Client: The target is the HTH hxlR-type domain-containing protein from Spiroplasma.

Target sequence: MKKMLEWCEINTKTCCALVCNCDFNCCDEDITTINNFINIIKQKWAIKIINVLNKQQTGFNELHNILKDCTKKVVTKFLNNLVAQNVVEKLVVVKNNVHYSEYNLTQVGSELVNLLFNIKKFSCDYLNK

Starting minibinder: QNLFEELMEILYEDREEKYRKAKRLAKRLRRILKEKGGKLSKEGKKIIKIMLFTAIAIMKDVENS

Backbone model:
């Protein structure tokens, strides 16, 4: 009950106060879509992982090396989350009879990159004052 | 400077600073909607709401951890 009440207070107050003055109908489908997006981007390393994979298909060890302050366990956790969210796909590559995990963006992940760019651009162009 | 980058940088703060910064940023975003809402496009309002809801979700995650 306390967690459900807190969720209702935060989301209902914010949604109803801001959205109902503008567009209360986004409390239906738009809230679900916004929550899915928020759940992806609020993950501490998600945007860094997505930006690396937007450039090239990248192996686990290289990703771990790029994320310097992450343990392998933490990198695995966020990669698994992004795979479960259909943002990232995991591939098995064999090199010299050794199996490696490599990662790539899905189509959804590529669309997410475009949305993130638009948000960053809007914030830069219209919110810096 | 860039409010979206500021929001994303909050994710790297420790628990107490993360909550404090997220709360401050949410207040700023609410104020922007209240003061500039009539001049913003529909897409602009959606973007600010996304950032506001993200800040709120960060606060909620801190409270629940």
């Amino acid at each position: 009950m306390k967690k459900m009440l807190e969720w209702c207070e935060i989301n209902t107050k914010t949604c109803c106060a801001l959205v109902c003055n503008c567009d209360f109908n986004c409390c239906d489908e738009d809230i679900t879509t916004i929550n899915n997006f928020i759940n992806i981007i609020k993950q501490k390393w998600a945007i860094k992982i997505i930006n690396v994979l937007n450039k090239q298909q990248t192996g686990f060890n290289e990703l771990h090396n790029i994320l310097k302050d992450c343990t392998k366990k933490v990198v695995t956790k966020f990669l698994n989350n992004l795979v479960a969210q259909n943002v990232v796909e995991k591939l098995v590559v064999v090199k010299n009879n050794v199996h490696y995990s490599e990662y790539n963006l899905t189509q959804v992940g590529s669309e997410l990159v475009n949305l993130l760019f638009n948000i960053k651009k809007f914030s830069c162009d219209y919110l810096n004052k | 400077q860039n409010l979206f980058e500021e929001l994303m940088e909050i994710l790297y703060e420790d628990r107490e600073e993360k909550y404090r910064k997220a709360k401050r940023l949410a207040k700023r975003l609410r104020r922007i909607l209240k003061e500039k809402g009539g001049k913003l496009s529909k897409e602009g309002k959606k973007i600010i709401k996304i950032m506001l809801f993200t800040a709120i979700a960060i606060m909620k995650d801190v409270e629940n951890s």

Consultant: All the structures and outcomes here come from computation, not from measurement.

Client: The first trial is D61R, in the binder's third helix. D61 lies against target K42 and forms a salt bridge with it.

Consultant: Computed binding goes down sharply, and the variant has no reliable placement on the target. Arginine puts a positive charge where a negative one meets lysine, so repulsion probably replaces attraction. The starting design stays as the reference, the best so far, on which each trial builds.

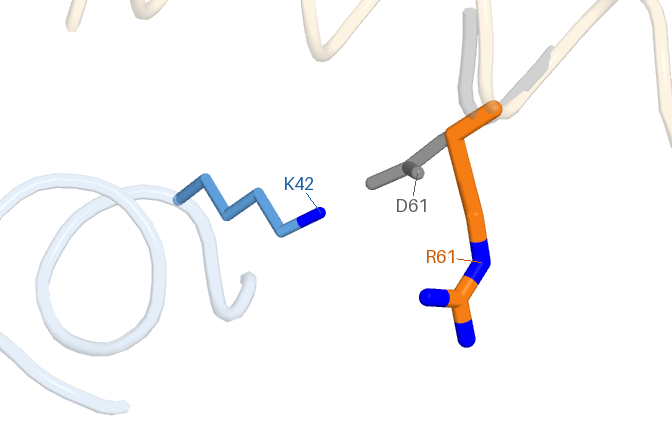
D61R overlaid on the earlier pose beside target K42, with the old side chain gray, the new one orange and target residues blue. Only one of the repeated predictions is pictured each time, with dashes for its possible hydrogen bonds; the discussion ignores those that don't recur across predictions.

Client: What about K46Y/I56H? Both sit in the third helix, and neither old residue has a consistent target contact.

Consultant: The modelled interface deteriorates. Y46 reaches target I34, H56 finds no stable partner, and the binder shifts. An added contact evidently need not help, though the contacts don't reveal which mutation is costly.

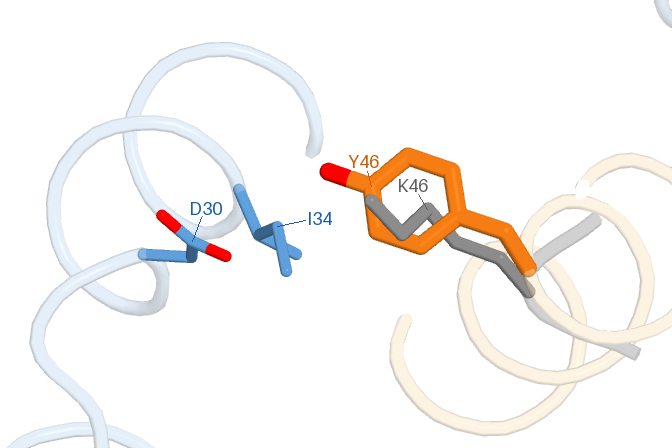
K46Y with target D30 and I34.

Client: Next is Q1Y/N2T/K42Q/I50F. At the binder's start, Q1 grazes target L127 and N128, while N2 hydrogen-bonds to S123 and the K120 backbone. Binder K42 has no steady contact, and I50 rests on target F37.

Consultant: There is a large drop in computed binding, with no trustworthy pose. Threonine may miss asparagine's hydrogen bonds, or phenylalanine may crowd position 50, but these effects cannot be separated.

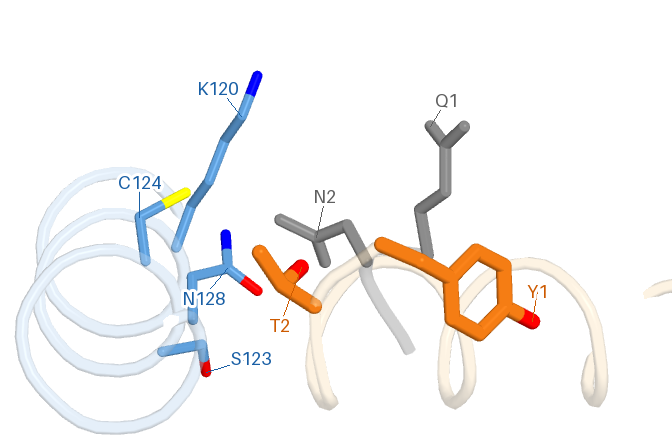
N2T and Q1Y with target K120, S123, C124 and N128.

Client: And F4L/K42N/K46H/D61Q? F4, in the first helix, nestles against target L116, I119 and K120, and its backbone bonds to S123. D61 has its salt bridge, while binder K42 and K46 lack regular partners.

Consultant: The modelled interface deteriorates badly, again leaving the pose uncertain. Glutamine cannot supply D61's charge, and leucine covers less surface than phenylalanine. Either could contribute, as could the other mutations.

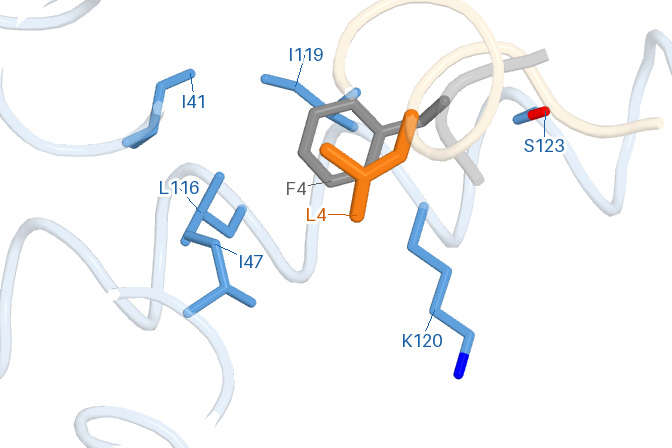
F4L with target I41, I47, L116, I119, K120 and S123.

Client: Still from the starting design, what does K46M/I48V do? K46 is unengaged, and I48, also in the third helix, touches target F122 and L127.

Consultant: Computed binding goes up, and this becomes the reference. M46 meets target L5 and C8, while V48 keeps L127 but lets go of F122. The binder shifts, moving its F53 from target C15 to I34. Flexible, uncharged methionine may suit this nonpolar surface, although the gain belongs to the pair.

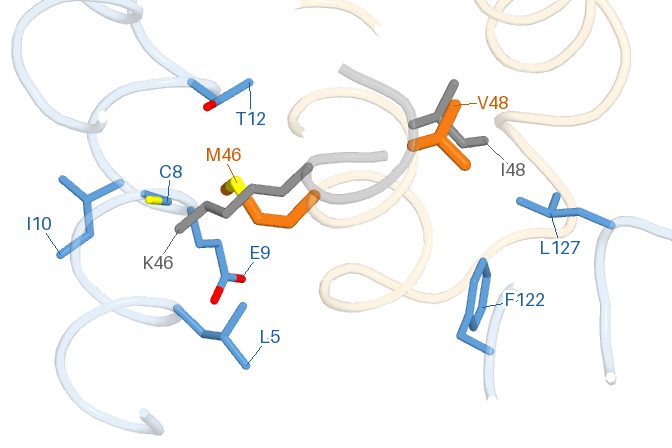
K46M and I48V with target L5, C8, E9, I10, T12, F122 and L127.

Client: Then comes Y12D/M46K. Y12, in the first helix, leans on target K44 and W45 and hydrogen-bonds to the K44 backbone. M46 touches target L5 and C8.

Consultant: The modelled interface deteriorates greatly. D12 forms salt bridges with target K44 and K48, K46 has no lasting contact, and the pose moves. The new charge pairs apparently cannot make up for losing both the aromatic ring and the methionine.

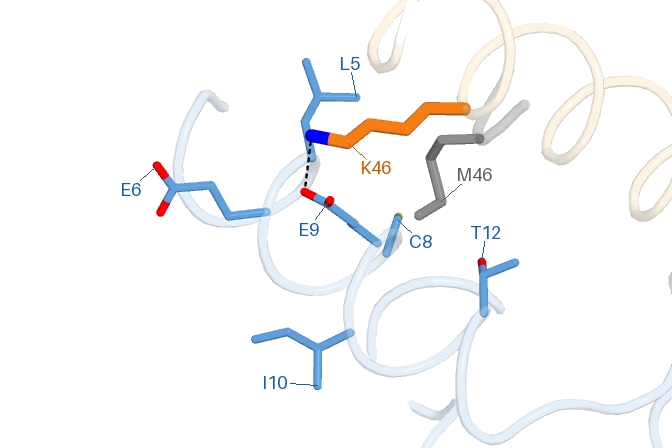
M46K with target L5, E6, C8, E9, I10 and T12.

Client: How does A57V fare? This third-helix alanine only brushes target I38 and K42.

Consultant: Computed binding goes down steeply. Valine presses on both residues, but the binder moves, separating its F53 from target I31 and its T54 from target I41. Binder M46 picks up target F24. There is probably too little room here for a branched side chain.

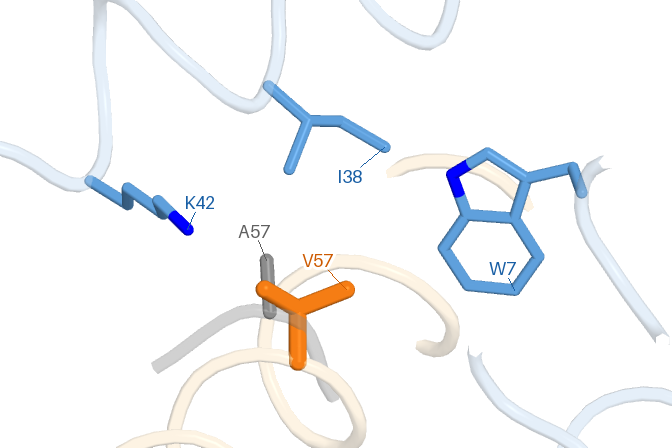
A57V with target W7, I38 and K42.

Client: What about M8Y? M8, in the first helix, rests on target I47.

Consultant: Here the modelled interface deteriorates. Tyrosine still touches I47, while binder F53 loses target I31. A rigid ring may fit less comfortably than methionine, though the contacts offer little explanation.

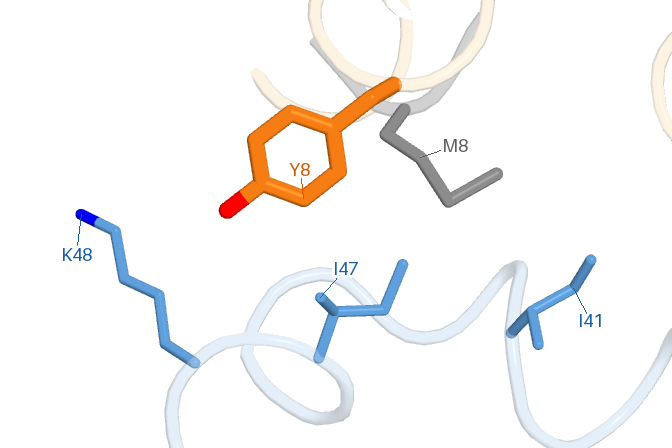
M8Y with target I41, I47 and K48.

Client: E5M is in the same helix. E5 lies along target K120 and forms a salt bridge with it.

Consultant: Computed binding is essentially unchanged, so the reference stays. Methionine keeps the K120 contact without the charge pairing. Binder T54 gains target I38, and F53 loses target I31 and I34. This salt bridge looks dispensable, perhaps because nonpolar contact along the lysine serves about as well.

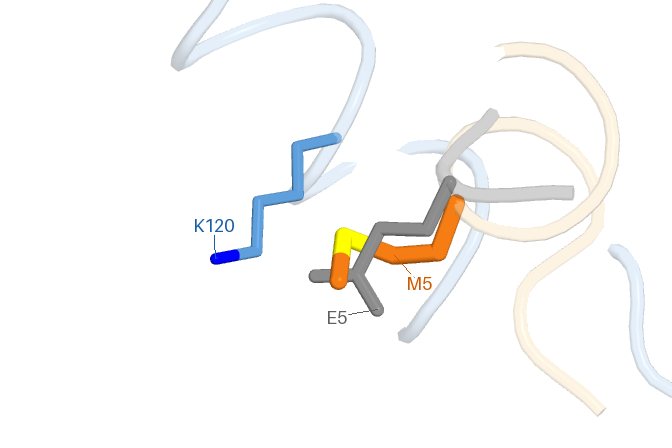
E5M with target K120.

Client: Next, M51Y/F53D/I56T/K60Q, all in the third helix. M51 skims target I119 and L127, F53 sits on I31 and I34, I56 touches F24, and K60 has no steady partner.

Consultant: Computed binding goes down. Y51 lies against target I119 and bonds to its backbone, but D53 only grazes I38, and T56 and Q60 hold nothing. As the pose shifts, binder I32 and L40 gain contacts, while N2 and L3 lose hydrogen bonds. Making nonpolar contact residues polar is a plausible cost, though no mutation is isolated.

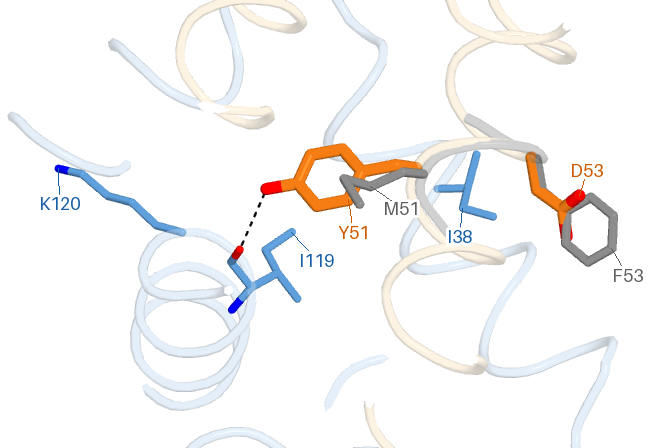
F53D and M51Y with target I38, I119 and K120, the old binder overlaid on the new pose.

Client: And L3P? L3, at the start of the first helix, touches target L127, and its backbone hydrogen-bonds to S123.

Consultant: The modelled interface improves, making this the new reference. Proline keeps L127 but lacks the backbone NH to donate a hydrogen bond. The binder resettles: N2 reaches target N128, R28 bonds to the L127 backbone, and I32 meets L127, while N2 and E5 give up their links to K120. Proline is often comfortable at a helix's start and may steady this arrangement.

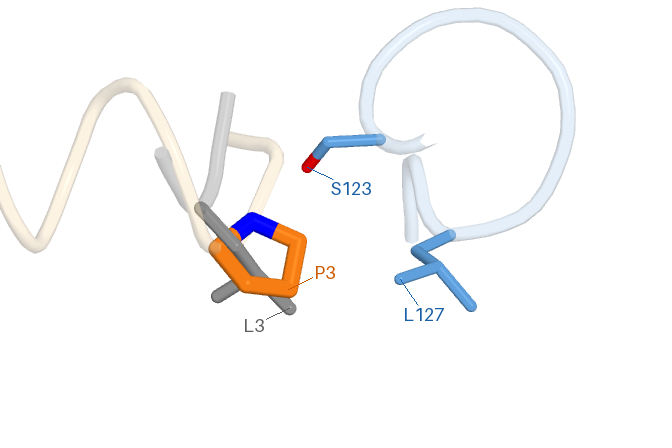
L3P with target S123 and L127.

Client: What happens with N2P/K60E? N2 now hydrogen-bonds to target S123 and touches S123, C124 and N128. K60 is unengaged.

Consultant: Computed binding holds about level, and neither mutation is kept. P2 retains those contacts without the hydrogen bond, E60 grazes target K3, and binder V48 meets target L127 in a shifted pose. That hydrogen bond seems not to be essential.

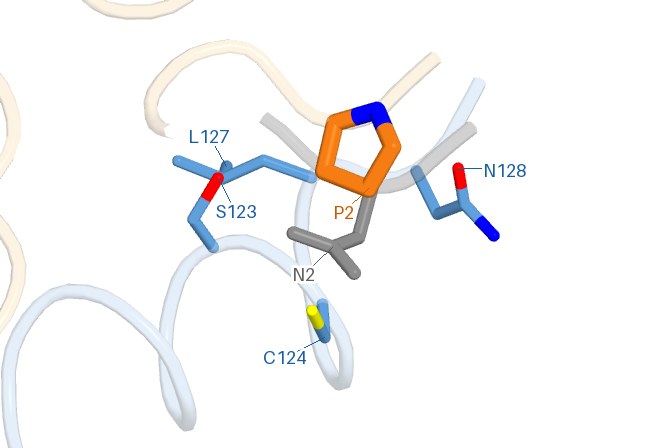
N2P with target S123, C124, L127 and N128.

Client: Now P3L/L11F/Y12F/T54I. P3 touches target L127, L11 touches K42, Y12 holds K44 and W45, and T54 lies against I38 and I41.

Consultant: The modelled interface deteriorates severely, and no convincing pose emerges. The set undoes the helpful proline, removes tyrosine's hydroxyl and adds bulk at positions 11 and 54. Crowding and a lost hydrogen bond are both possible causes.

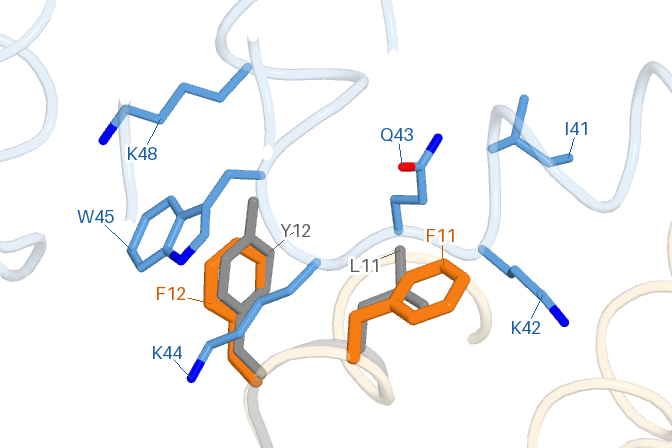
L11F and Y12F overlaid on the earlier pose, with target I41, K42, Q43, K44, W45 and K48.

Client: How about N2V/M51V? N2 has the same contacts, and M51 now lies against target I119 and S123.

Consultant: Computed binding goes down a long way. V2 keeps target S123 and C124, but V51 has no stable contact. The binder shifts, its F4 loses the bond to target S123, and its R28 and I32 release L127. Since the proline variant manages without N2's hydrogen bond, I suspect valine's short reach at 51, though its shape at 2 could also matter.

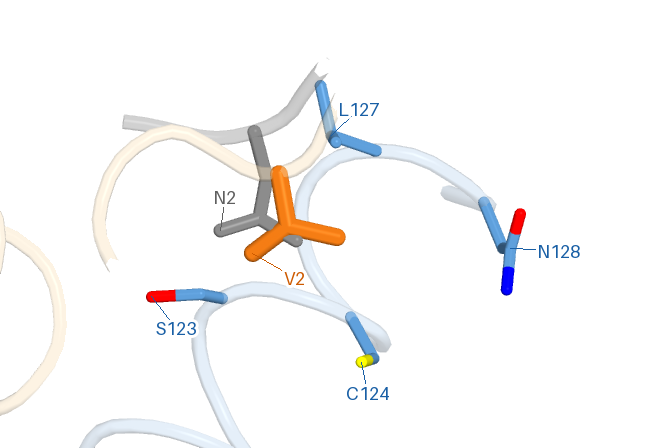
N2V with target S123, C124, L127 and N128.

Client: Next is K36R/L40F/I47A/I56L. K36, in the second helix, brushes target Y126, and L40, in the following loop, brushes F122. Binder I47 touches target I119 and F122, while I56 currently has no steady contact.

Consultant: Computed binding goes up, and the whole set enters the reference. R36 hydrogen-bonds to the target's Y126 backbone, F40 lies against F122 and L127, A47 keeps I119 and F122, and L56 stays free. With the pose shifting, binder V48 gains target F122 and T54 loses target I38. The smaller alanine may let the new ring settle closer, but the credit is shared.

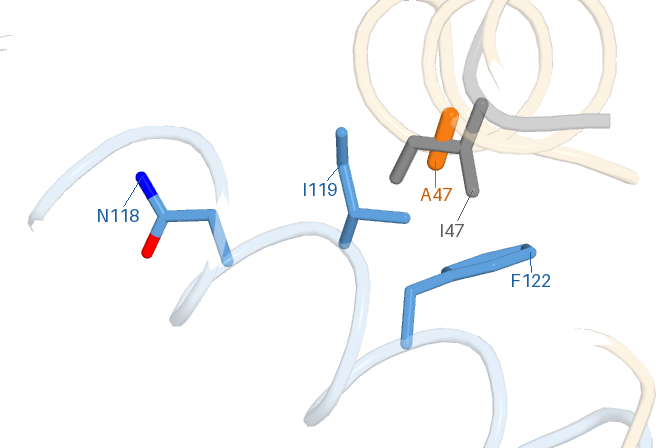
I47A with target N118, I119 and F122.

Client: And F4M? F4 rests on target I119 and K120, with its backbone bonded to S123.

Consultant: The modelled interface is much the same, so F4 stays. Methionine preserves all those contacts, suggesting that a sizeable nonpolar side chain suffices without being aromatic.

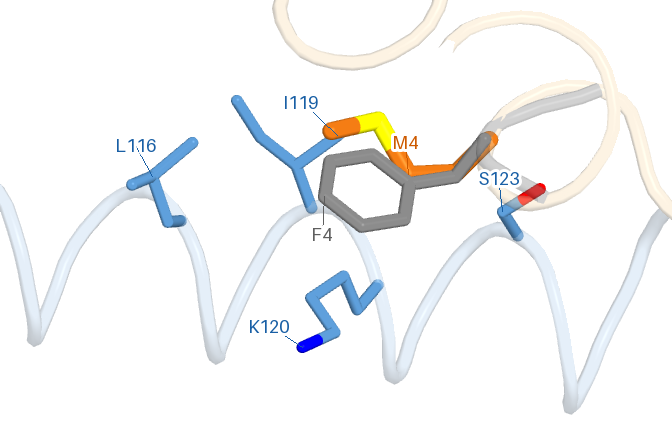
F4M with target L116, I119, K120 and S123.

Client: What about K45V? This third-helix lysine has no consistent target contact.

Consultant: Computed binding barely moves, and the reference stands. Valine finds no partner either, and binder K49 loses target F24 at no evident cost.

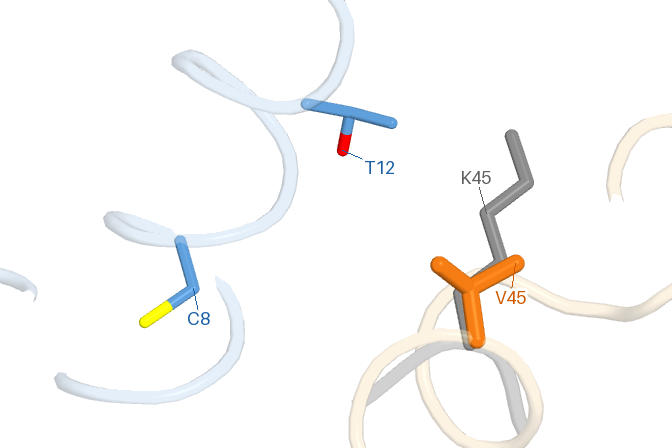
K45V with target C8 and T12.

Client: And K45I, replacing that same unengaged lysine?

Consultant: It leaves the modelled interface about as it is. Isoleucine also makes no regular contact, so position 45 probably contributes little.

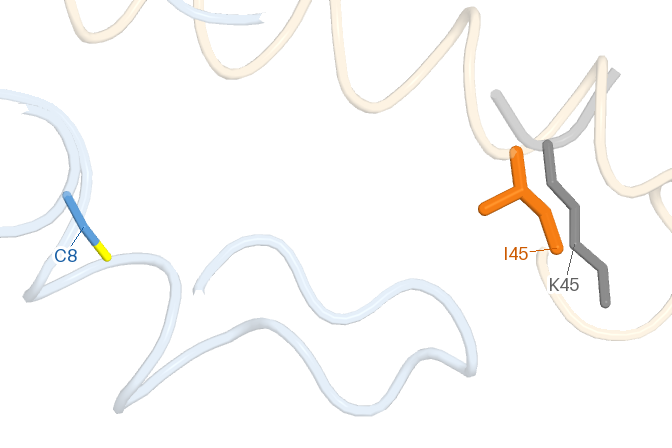
K45I with target C8.

Client: Which design comes out best overall?

Consultant: The one carrying L3P/K36R/L40F/K46M/I47A/I48V/I56L. Its predicted binding is far better than the starting design's, and its modelled interface is a confident one.

Final sequence: QNPFEELMEILYEDREEKYRKAKRLAKRLRRILKERGGKFSKEGKMAVKIMLFTALAIMKDVENS

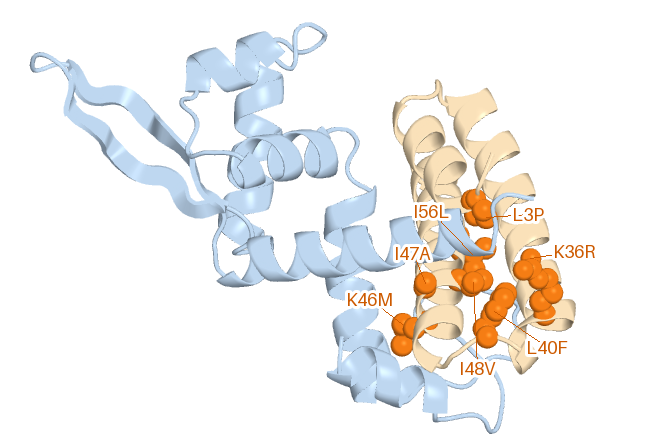
The final complex, with the target pale blue, the binder pale orange and side chains that differ from the start as orange spheres.

Client: What does this target want from a binder?

Consultant: The predictions favor nonpolar coverage of target I119, F122 and L127, supplied by binder P3, F4, I32, F40, A47, V48 and M51. Proline at 3 helps on its own, methionine can serve at 4, and a small residue at 47 works alongside a ring at 40. Binder R28 and R36 border this patch with hydrogen bonds to the target's backbone.

They also favor nonpolar residues along the third helix, with M46 finally meeting target M4 and I34, and F53 meeting F24 and I38. Elsewhere, they support keeping binder M8 on target I47, Y12 on K44 and W45, and the negative D61 opposite K42.

The clearest things to avoid are a positive charge at 61, branched bulk at 57 and tyrosine at 8. Combined mutations also caution against aspartate at 12 or 53 and valine at 51. Positions 5 and 45 tolerate the substitutions tried, without predicted gain.